# Nanobody replacements against an Actinomycetes carrier domain

One isoleucine on the target offers a binder two things at once: a hydrophobic side chain to cover and a backbone open to hydrogen bonding. It belongs to a carrier domain-containing protein from Actinomycetes, and the binder is a nanobody (VHH). All structures and outcomes here are computed, and experiments would be needed to confirm them.

Target sequence: MQTQTDVLAEIGELIREVLDGYDPDAVPITRETSFQQDLAFESIDIVVLGTRLTERYGPVVNFPAFLSTLTIQEIIALRVGDLVDYVSAALCRS

Starting nanobody: ELQLVESGGGLVQAGGSLTVSCAASGDTSSIMVMGWSRQAPGKERELVAEIHSNGLTHYADTVKGRFTISRDNAKNTLYLQMNSLKPEDTAMYYCAALNFSRRPEDNVHWGQGTQVTVSG

Predicted complex (target, then binder):
């Protein structure tokens, strides 16, 4: 069973891969990192990250489905830690 | 650039029905969520309903069972069917769309609104 620290590190790695051209030395990816404000994620980045998450963790992890449970306000406030919590919870049930 | 235009508002008797529409134009391919919020005079804007690109919906408790949100993807048009209308549904109804863009301050797009007035 992966720890939340391990999941954060893996998700951070996936995020850096998705943000081709992202400067890895500029801002560390932590639980508090905001997808909108800190990473400037675009719609395509969300699709690519979702695919990578499913490839890494299996079909129990479905990022678009997770986002579907949220309101607009919750999505714009989303942080990396929220994704870590979702993935960790999904893996514990599987 | 994404633009949202609401229409279909008007005056309706309590117990009646009304459908409001929101036509989206411009860069519509990246819209993740569309929805309706409303604002009555002297009150804060409140969420009414949202529909995600996969078809899942969310409704405020105050409108469940009476309002139905739907989206015609071919026409890029969002609808809100309002039934069993009450005077407290009187408000300006705003269309909203979430579209992640390069500028985070532009991710939520709003229309100018359409007035719904329910007389009792």
């Amino acid at each position: 069973m992966q720890t939340q620290t391990d999941v954060l590190a893996e998700i951070g790695e996936l995020i850096r891969e998705v943000l081709d051209g992202y400067d890895p030395d500029a801002v560390p990816i932590t639980r508090e990192t905001s997808f909108q404000q800190d990473l400037a994620f675009e719609s395509i980045d969300i699709v690519v990250l979702g695919t990578r998450l499913t490839e890494r963790y299996g079909p129990v992890v479905n990022f678009p489905a997770f986002l579907s449970t949220l309101t607009i306000q919750e999505i714009i406030a989303l942080r990396v830690g929220d994704l870590v919590d979702y993935v960790s919870a999904a893996l514990c049930r599987s | 650039e994404l633009q949202l235009v609401e229409s279909g508002g008007g005056l309706v008797q309590a117990g009646g029905s009304l459908t409001v529409s929101c036509a989206a134009s411009g860069d519509t391919s990246s819209i993740m969520v569309m929805g309706w919020s409303r604002q009555a005079p002297g009150k804060e804007r409140e969420l009414v309903a949202e529909i995600h690109s996969n078809g899942l919906t969310h409704y405020a408790d105050t409108v469940k069972g009476r309002f139905t949100i739907s989206r015609d993807n071919a026409k890029n048009t969002l609808y809100l069917q309002m039934n069993s209308l009450k005077p407290e549904d009187t408000a300006m109804y705003y269309c909203a769309a979430l579209n992640f863009s390069r500028r985070p301050e532009d991710n939520v797009h709003w229309g100018q609104g359409t007035q719904v007035t329910v007389s009792g």

Numbering runs sequentially along each chain, not by an antibody scheme, and residues are the binder's unless labelled as the target's. Each mutant is compared with the parent sequence, meaning the best design so far.

## Mutant 1: N107P

Relative to the parent sequence, is N107P a tighter or a looser binder?

Result: Neither; predicted affinity is about the same, so the parent stays. In CDR3, proline gives up asparagine's hydrogen bond to target Q36 but still rests against it and also reaches target I76. Loss and gain may cancel.

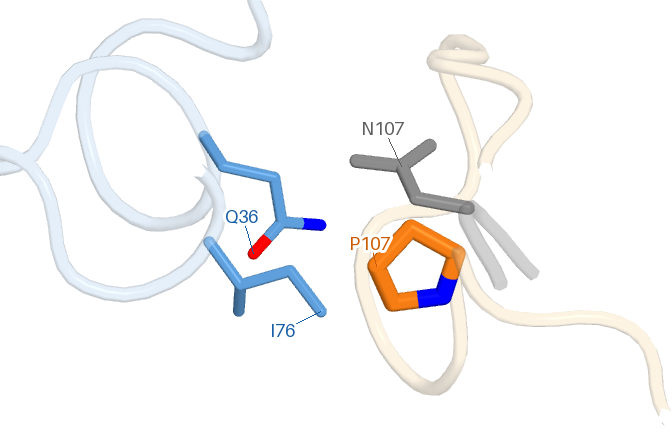
N107P beside target Q36 and I76, with the old side chain gray, the new one orange and target residues blue. These views use one predicted model apiece and draw its polar contacts as dashes; some don't hold up in repeat predictions, and the text doesn't count them.

## Mutant 2: H52N

What's the binding outcome of H52N?

Result: A large predicted reduction. H52 in CDR2 hydrogen-bonds to the backbone of target S68 and L70. The shorter asparagine may be unable to span both, though the mutant yields no reliable bound structure to check.

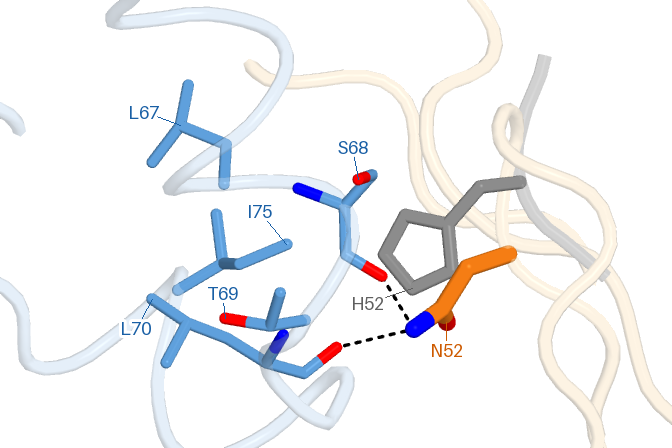
H52N with target S68, T69 and L70.

## Mutant 3: F100L

Imagine the parent sequence with only F100L changed. How would its affinity compare?

Result: Predicted affinity is higher, and F100L is carried forward. In CDR3, leucine still touches target E42 and I46 but loses target F41, I75 and a backbone hydrogen bond to target S43. Nearby, R102 gains a salt bridge to target D45 and a hydrogen bond to the backbone of target A40, which may outweigh those losses.

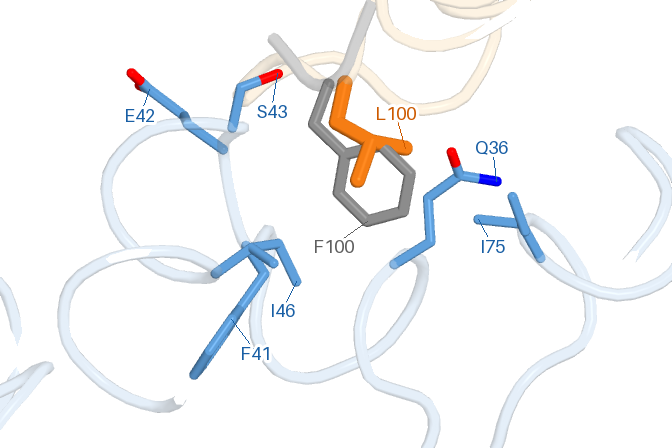
F100L among target F41, E42, I46 and I75.

## Mutant 4: H52N/H58K

Does H52N/H58K make this a better binder?

Result: No, a far worse one in the prediction, with no dependable bound arrangement. H58, also in CDR2, has no steady target contact in this parent. Losing H52's backbone bonds is the likelier cause, given the effect of H52N alone.

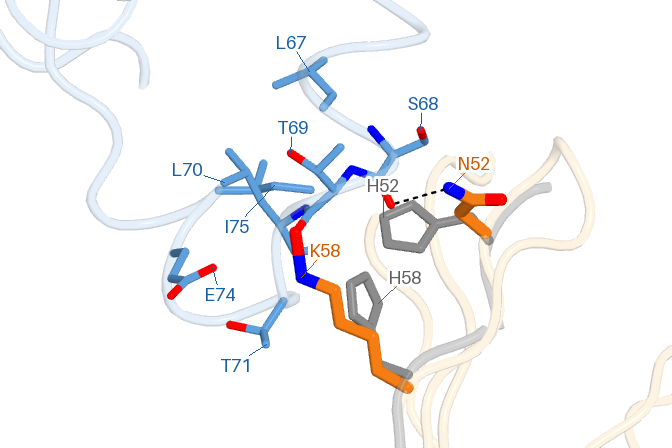
H52N/H58K near target S68, L70 and T71.

## Mutant 5: L98I

Would L98I disrupt binding?

Result: Yes, predicted binding is severely disrupted. L98 in CDR3 lies against target I72 and I75. Isoleucine is similarly hydrophobic but branches closer to the backbone, so shape may be the problem. The mutant's placement is too uncertain to confirm this.

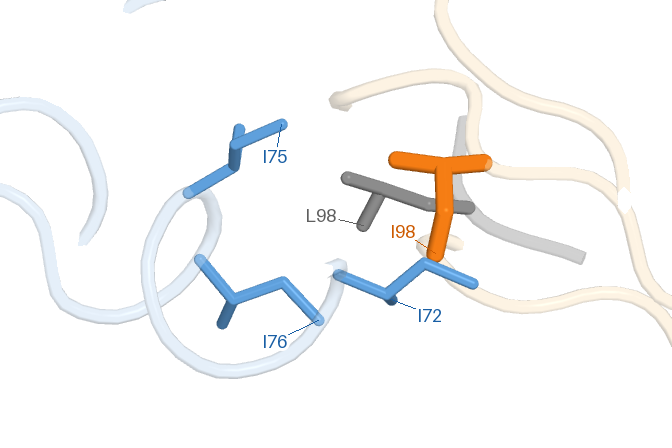
L98I facing target I72, I75 and I76.

## Mutant 6: L56Q/N107S

Does L56Q/N107S bind more tightly or more loosely than the parent sequence?

Result: More tightly, as computed, and both replacements are kept. Q56 in CDR2 preserves the contact with target S68, S107 preserves the hydrogen bond to target Q36, and the backbone of S101 adds another to that glutamine. A polar side chain may suit the target serine better than leucine does, but neither replacement is tested alone.

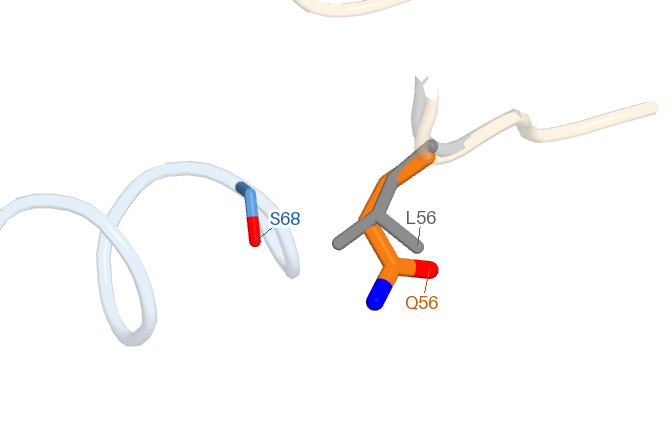
L56Q next to target S68.

## Mutant 7: S30L

What does S30L do to binding?

Result: No meaningful shift is predicted, and S30 stays. This CDR1 position hydrogen-bonds to target S43 through its own backbone. Leucine does the same, which probably explains why the side chain matters little.

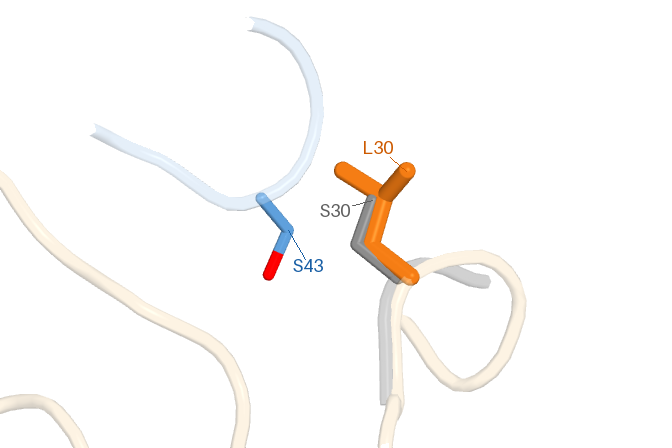
S30L beside target S43.

## Mutant 8: L98F/N99R/L100F

Suppose CDR3 carries L98F/N99R/L100F. How would affinity compare?

Result: Modelled affinity is higher, and this becomes the parent sequence. F98 covers target I76 as well as target I72 and I75, while the restored F100 regains target F41 and I75. R99 only grazes target S43, to which asparagine makes a hydrogen bond.

Broader aromatic cover of the hydrophobic patch is a plausible reason, though the credit cannot be divided. Since leucine outranks phenylalanine at position 100 in mutant 3, the preference there may depend on its neighbours.

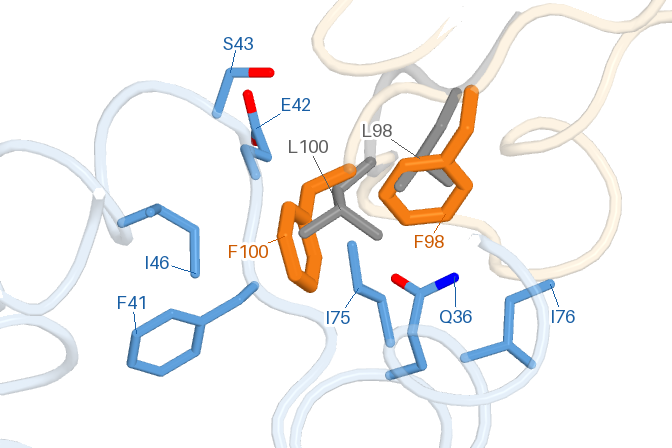
L98F/L100F with target F41, I46, I75 and I76.

## Mutant 9: V33L/N54D/S107N

Is the binder any better with V33L/N54D/S107N?

Result: No, it is predicted to be worse. L33 in CDR1 still meets target I72, D54 in CDR2 still hydrogen-bonds to target S68, and N107 to target Q36. These contacts do not explain the decline, although H58 loses its hold on target S68 and L70, which may contribute.

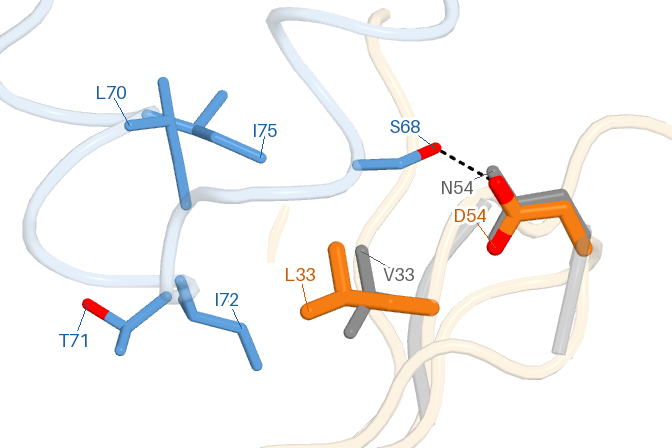
V33L/N54D near target S68 and I72.

## Mutant 10: H58L/R102F

Would H58L/R102F interfere with binding?

Result: Yes, computed binding weakens. L58 lies along target T69, L70 and T71 but cannot make histidine's hydrogen bond to the backbone of target S68. F102 touches target A40 and E42 without arginine's salt bridge to the latter. The added nonpolar contact apparently fails to repay the lost polar interactions.

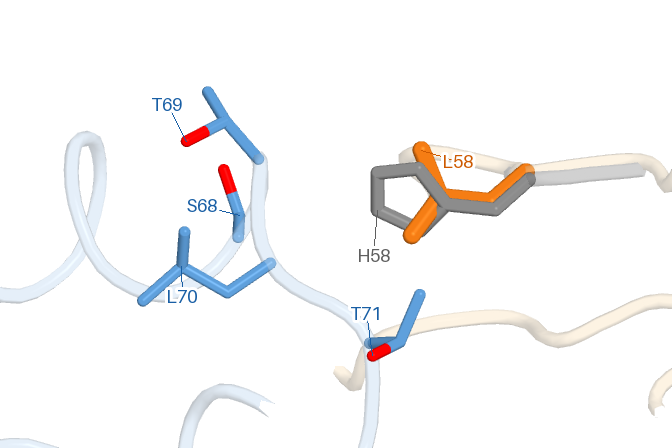
H58L along target S68, T69, L70 and T71.

## Mutant 11: H52N/S101G

Is H52N/S101G a tighter or a looser binder than the parent sequence?

Result: Far looser, by prediction. N52 bonds to the backbone of target S68 but misses target L70, and both N54 and H58 lose their hydrogen bonds to target S68. Position 101 in CDR3 only brushes the target before and after, so suspicion falls mainly on H52N.

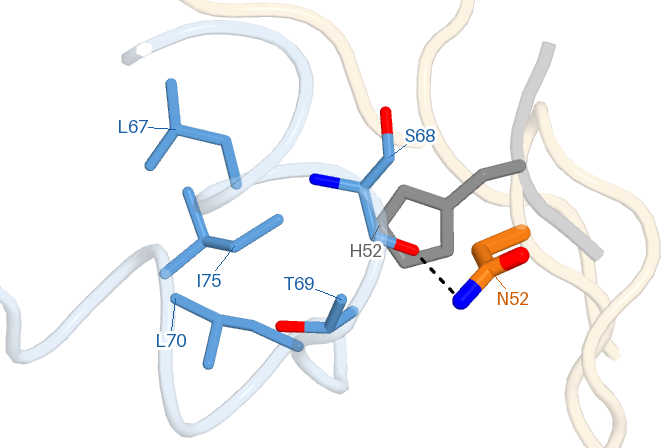
H52N beside target L67, S68 and L70.

## Mutant 12: S101W/R102V

What's the effect of S101W/R102V on binding?

Result: A large computed reduction. Valine remains against target E42 but has no charge to pair with it, and tryptophan, despite its size, makes hardly any contact. The missing salt bridge is a likely contributor, though the bulk at 101 could also strain the loop.

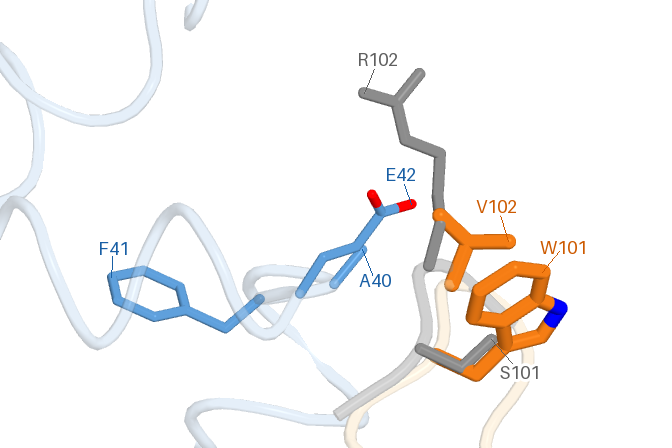
S101W/R102V by target A40, F41 and E42.

## Mutant 13: H52N

Imagine H52N as the only change to the current parent sequence. How would affinity compare?

Result: Predicted affinity is much lower. Asparagine again keeps the backbone bond to target S68 and loses the one to target L70, while H58 lets go of target S68, T69 and L70. H52 seems both to bridge two backbone sites and to hold the rest of CDR2 in place, so S101G is not needed to explain mutant 11.

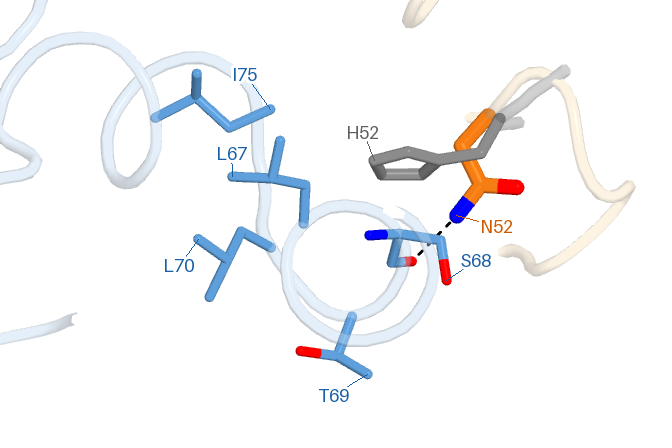
H52N facing target S68, T69 and L70.

## Mutant 14: F98Q/F100N/S101Y

Does F98Q/F100N/S101Y improve the binder?

Result: No, it is predicted to be far worse, and no trustworthy complex emerges. The parent's two phenylalanines cover target F41, I46, I72, I75 and I76. Polar amides are costly to bury against such side chains, a likely cause, though the tyrosine's share is unknown.

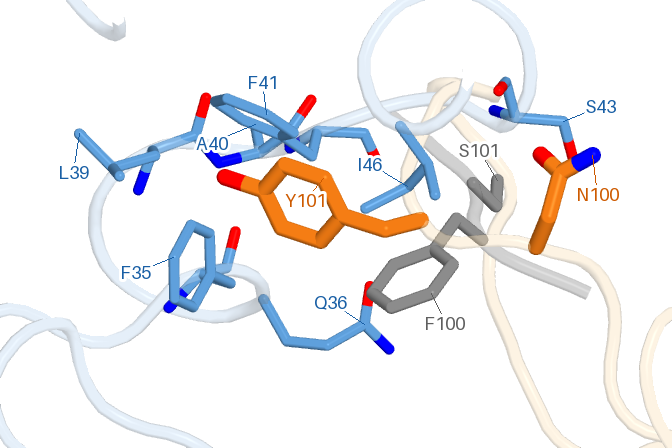
F100N/S101Y laid onto the parent's pose, near target Q36, F41 and I46.

## Mutant 15: E50D/S107F

Would E50D/S107F disturb binding?

Result: Yes, modelled binding falls sharply. In CDR2, the shorter D50 retains glutamate's contacts with target T71 and I72, including the backbone hydrogen bond. F107 touches target Q36 without serine's hydrogen bond, and P104 leaves target Q37. New contacts form elsewhere, so the size of the drop is not well explained.

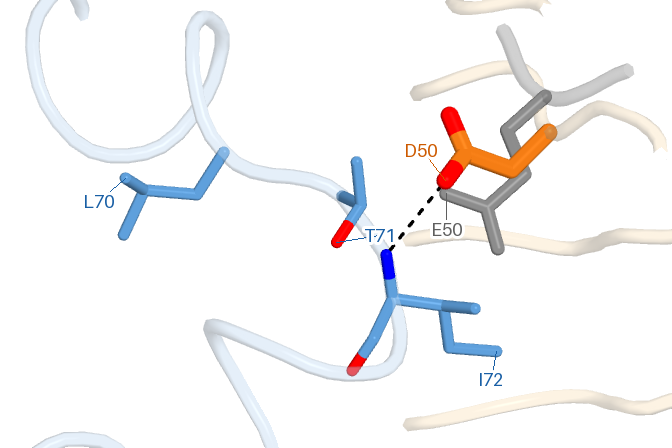
E50D with target L70, T71 and I72.

## Mutant 16: S107H

Compared with the parent sequence, does S107H bind more tightly or more loosely?

Result: More loosely, in the prediction. Histidine keeps the hydrogen bond to target Q36 and adds contact with target I76, yet P104 again parts from target Q37. A bulky aromatic ring at 107 may nudge this stretch of CDR3 out of position.

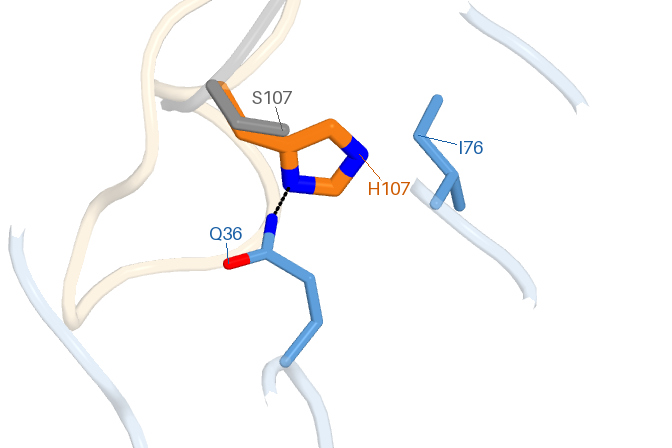
S107H near target Q36 and I76.

## Mutant 17: E50W

What happens to binding with E50W?

Result: A large reduction is predicted. Tryptophan touches target T71 but loses both the packing and the backbone hydrogen bond at target I72. Glutamate can accept a bond from a backbone NH and tryptophan cannot, so that group is probably left without a partner.

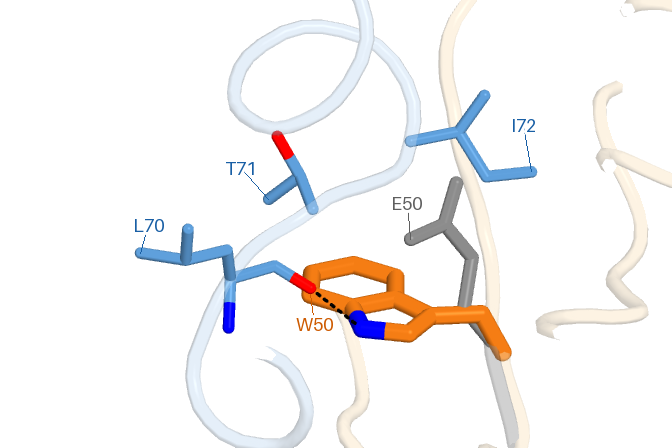
E50W beside target T71 and I72.

## Mutant 18: Q56H/S101Y/R102F

Picture the parent sequence with Q56H/S101Y/R102F. Where would its affinity stand?

Result: Lower, as computed. H56 adds a hydrogen bond to the backbone of target S68, Y101 only skims the surface, and M32 in CDR1 loses target L67. F102 forfeits the salt bridge to target E42, a plausible cause shared with mutants 10 and 12.

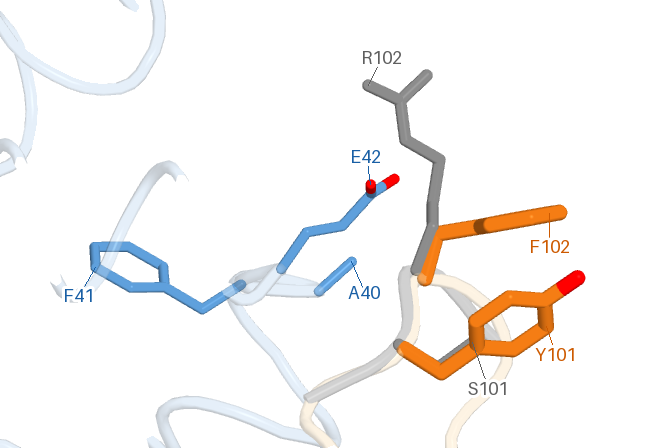
S101Y/R102F with target A40, F41 and E42.

## The design with L56Q/L98F/N99R/N107S

The best design overall is mutant 8, whose predicted binding is far better than the starting nanobody's. It carries L56Q/L98F/N99R/N107S, with position 100 back at its original phenylalanine.

Final sequence: ELQLVESGGGLVQAGGSLTVSCAASGDTSSIMVMGWSRQAPGKERELVAEIHSNGQTHYADTVKGRFTISRDNAKNTLYLQMNSLKPEDTAMYYCAAFRFSRRPEDSVHWGQGTQVTVSG

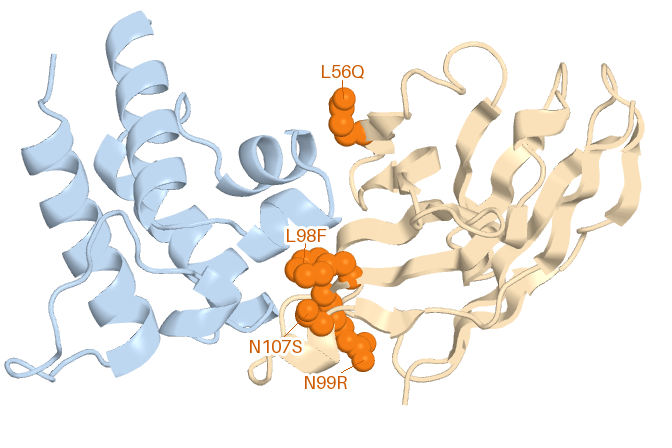
The whole final complex, with the target pale blue, the binder pale orange and side chains that differ from the start as orange spheres.

## What does this target want from a binder?

In CDR2, the predictions favor polar side chains that satisfy the target's backbone: histidine at 52 for target S68 and L70, and glutamate at 50 for target I72. Single replacements support both. N54, Q56 and H58 complete the cluster around target S68, though their evidence comes only from combined replacements.

In CDR3, they favor large hydrophobic side chains at 98 and 100 over the target's isoleucines. The best design has phenylalanine at both, although leucine can also serve at 100. Arginine at 102 pairs with target E42, and every mutant lacking it ranks lower, always with other changes present. A compact residue such as serine suits position 107, beside target Q36.

The predictions argue against asparagine at 52, tryptophan at 50, isoleucine at 98, polar residues at 98 and 100 together, and aromatic rings at 107. Extra bulk at 101 gains no firm contact, whereas position 30, which engages the target through its backbone, tolerates either serine or leucine.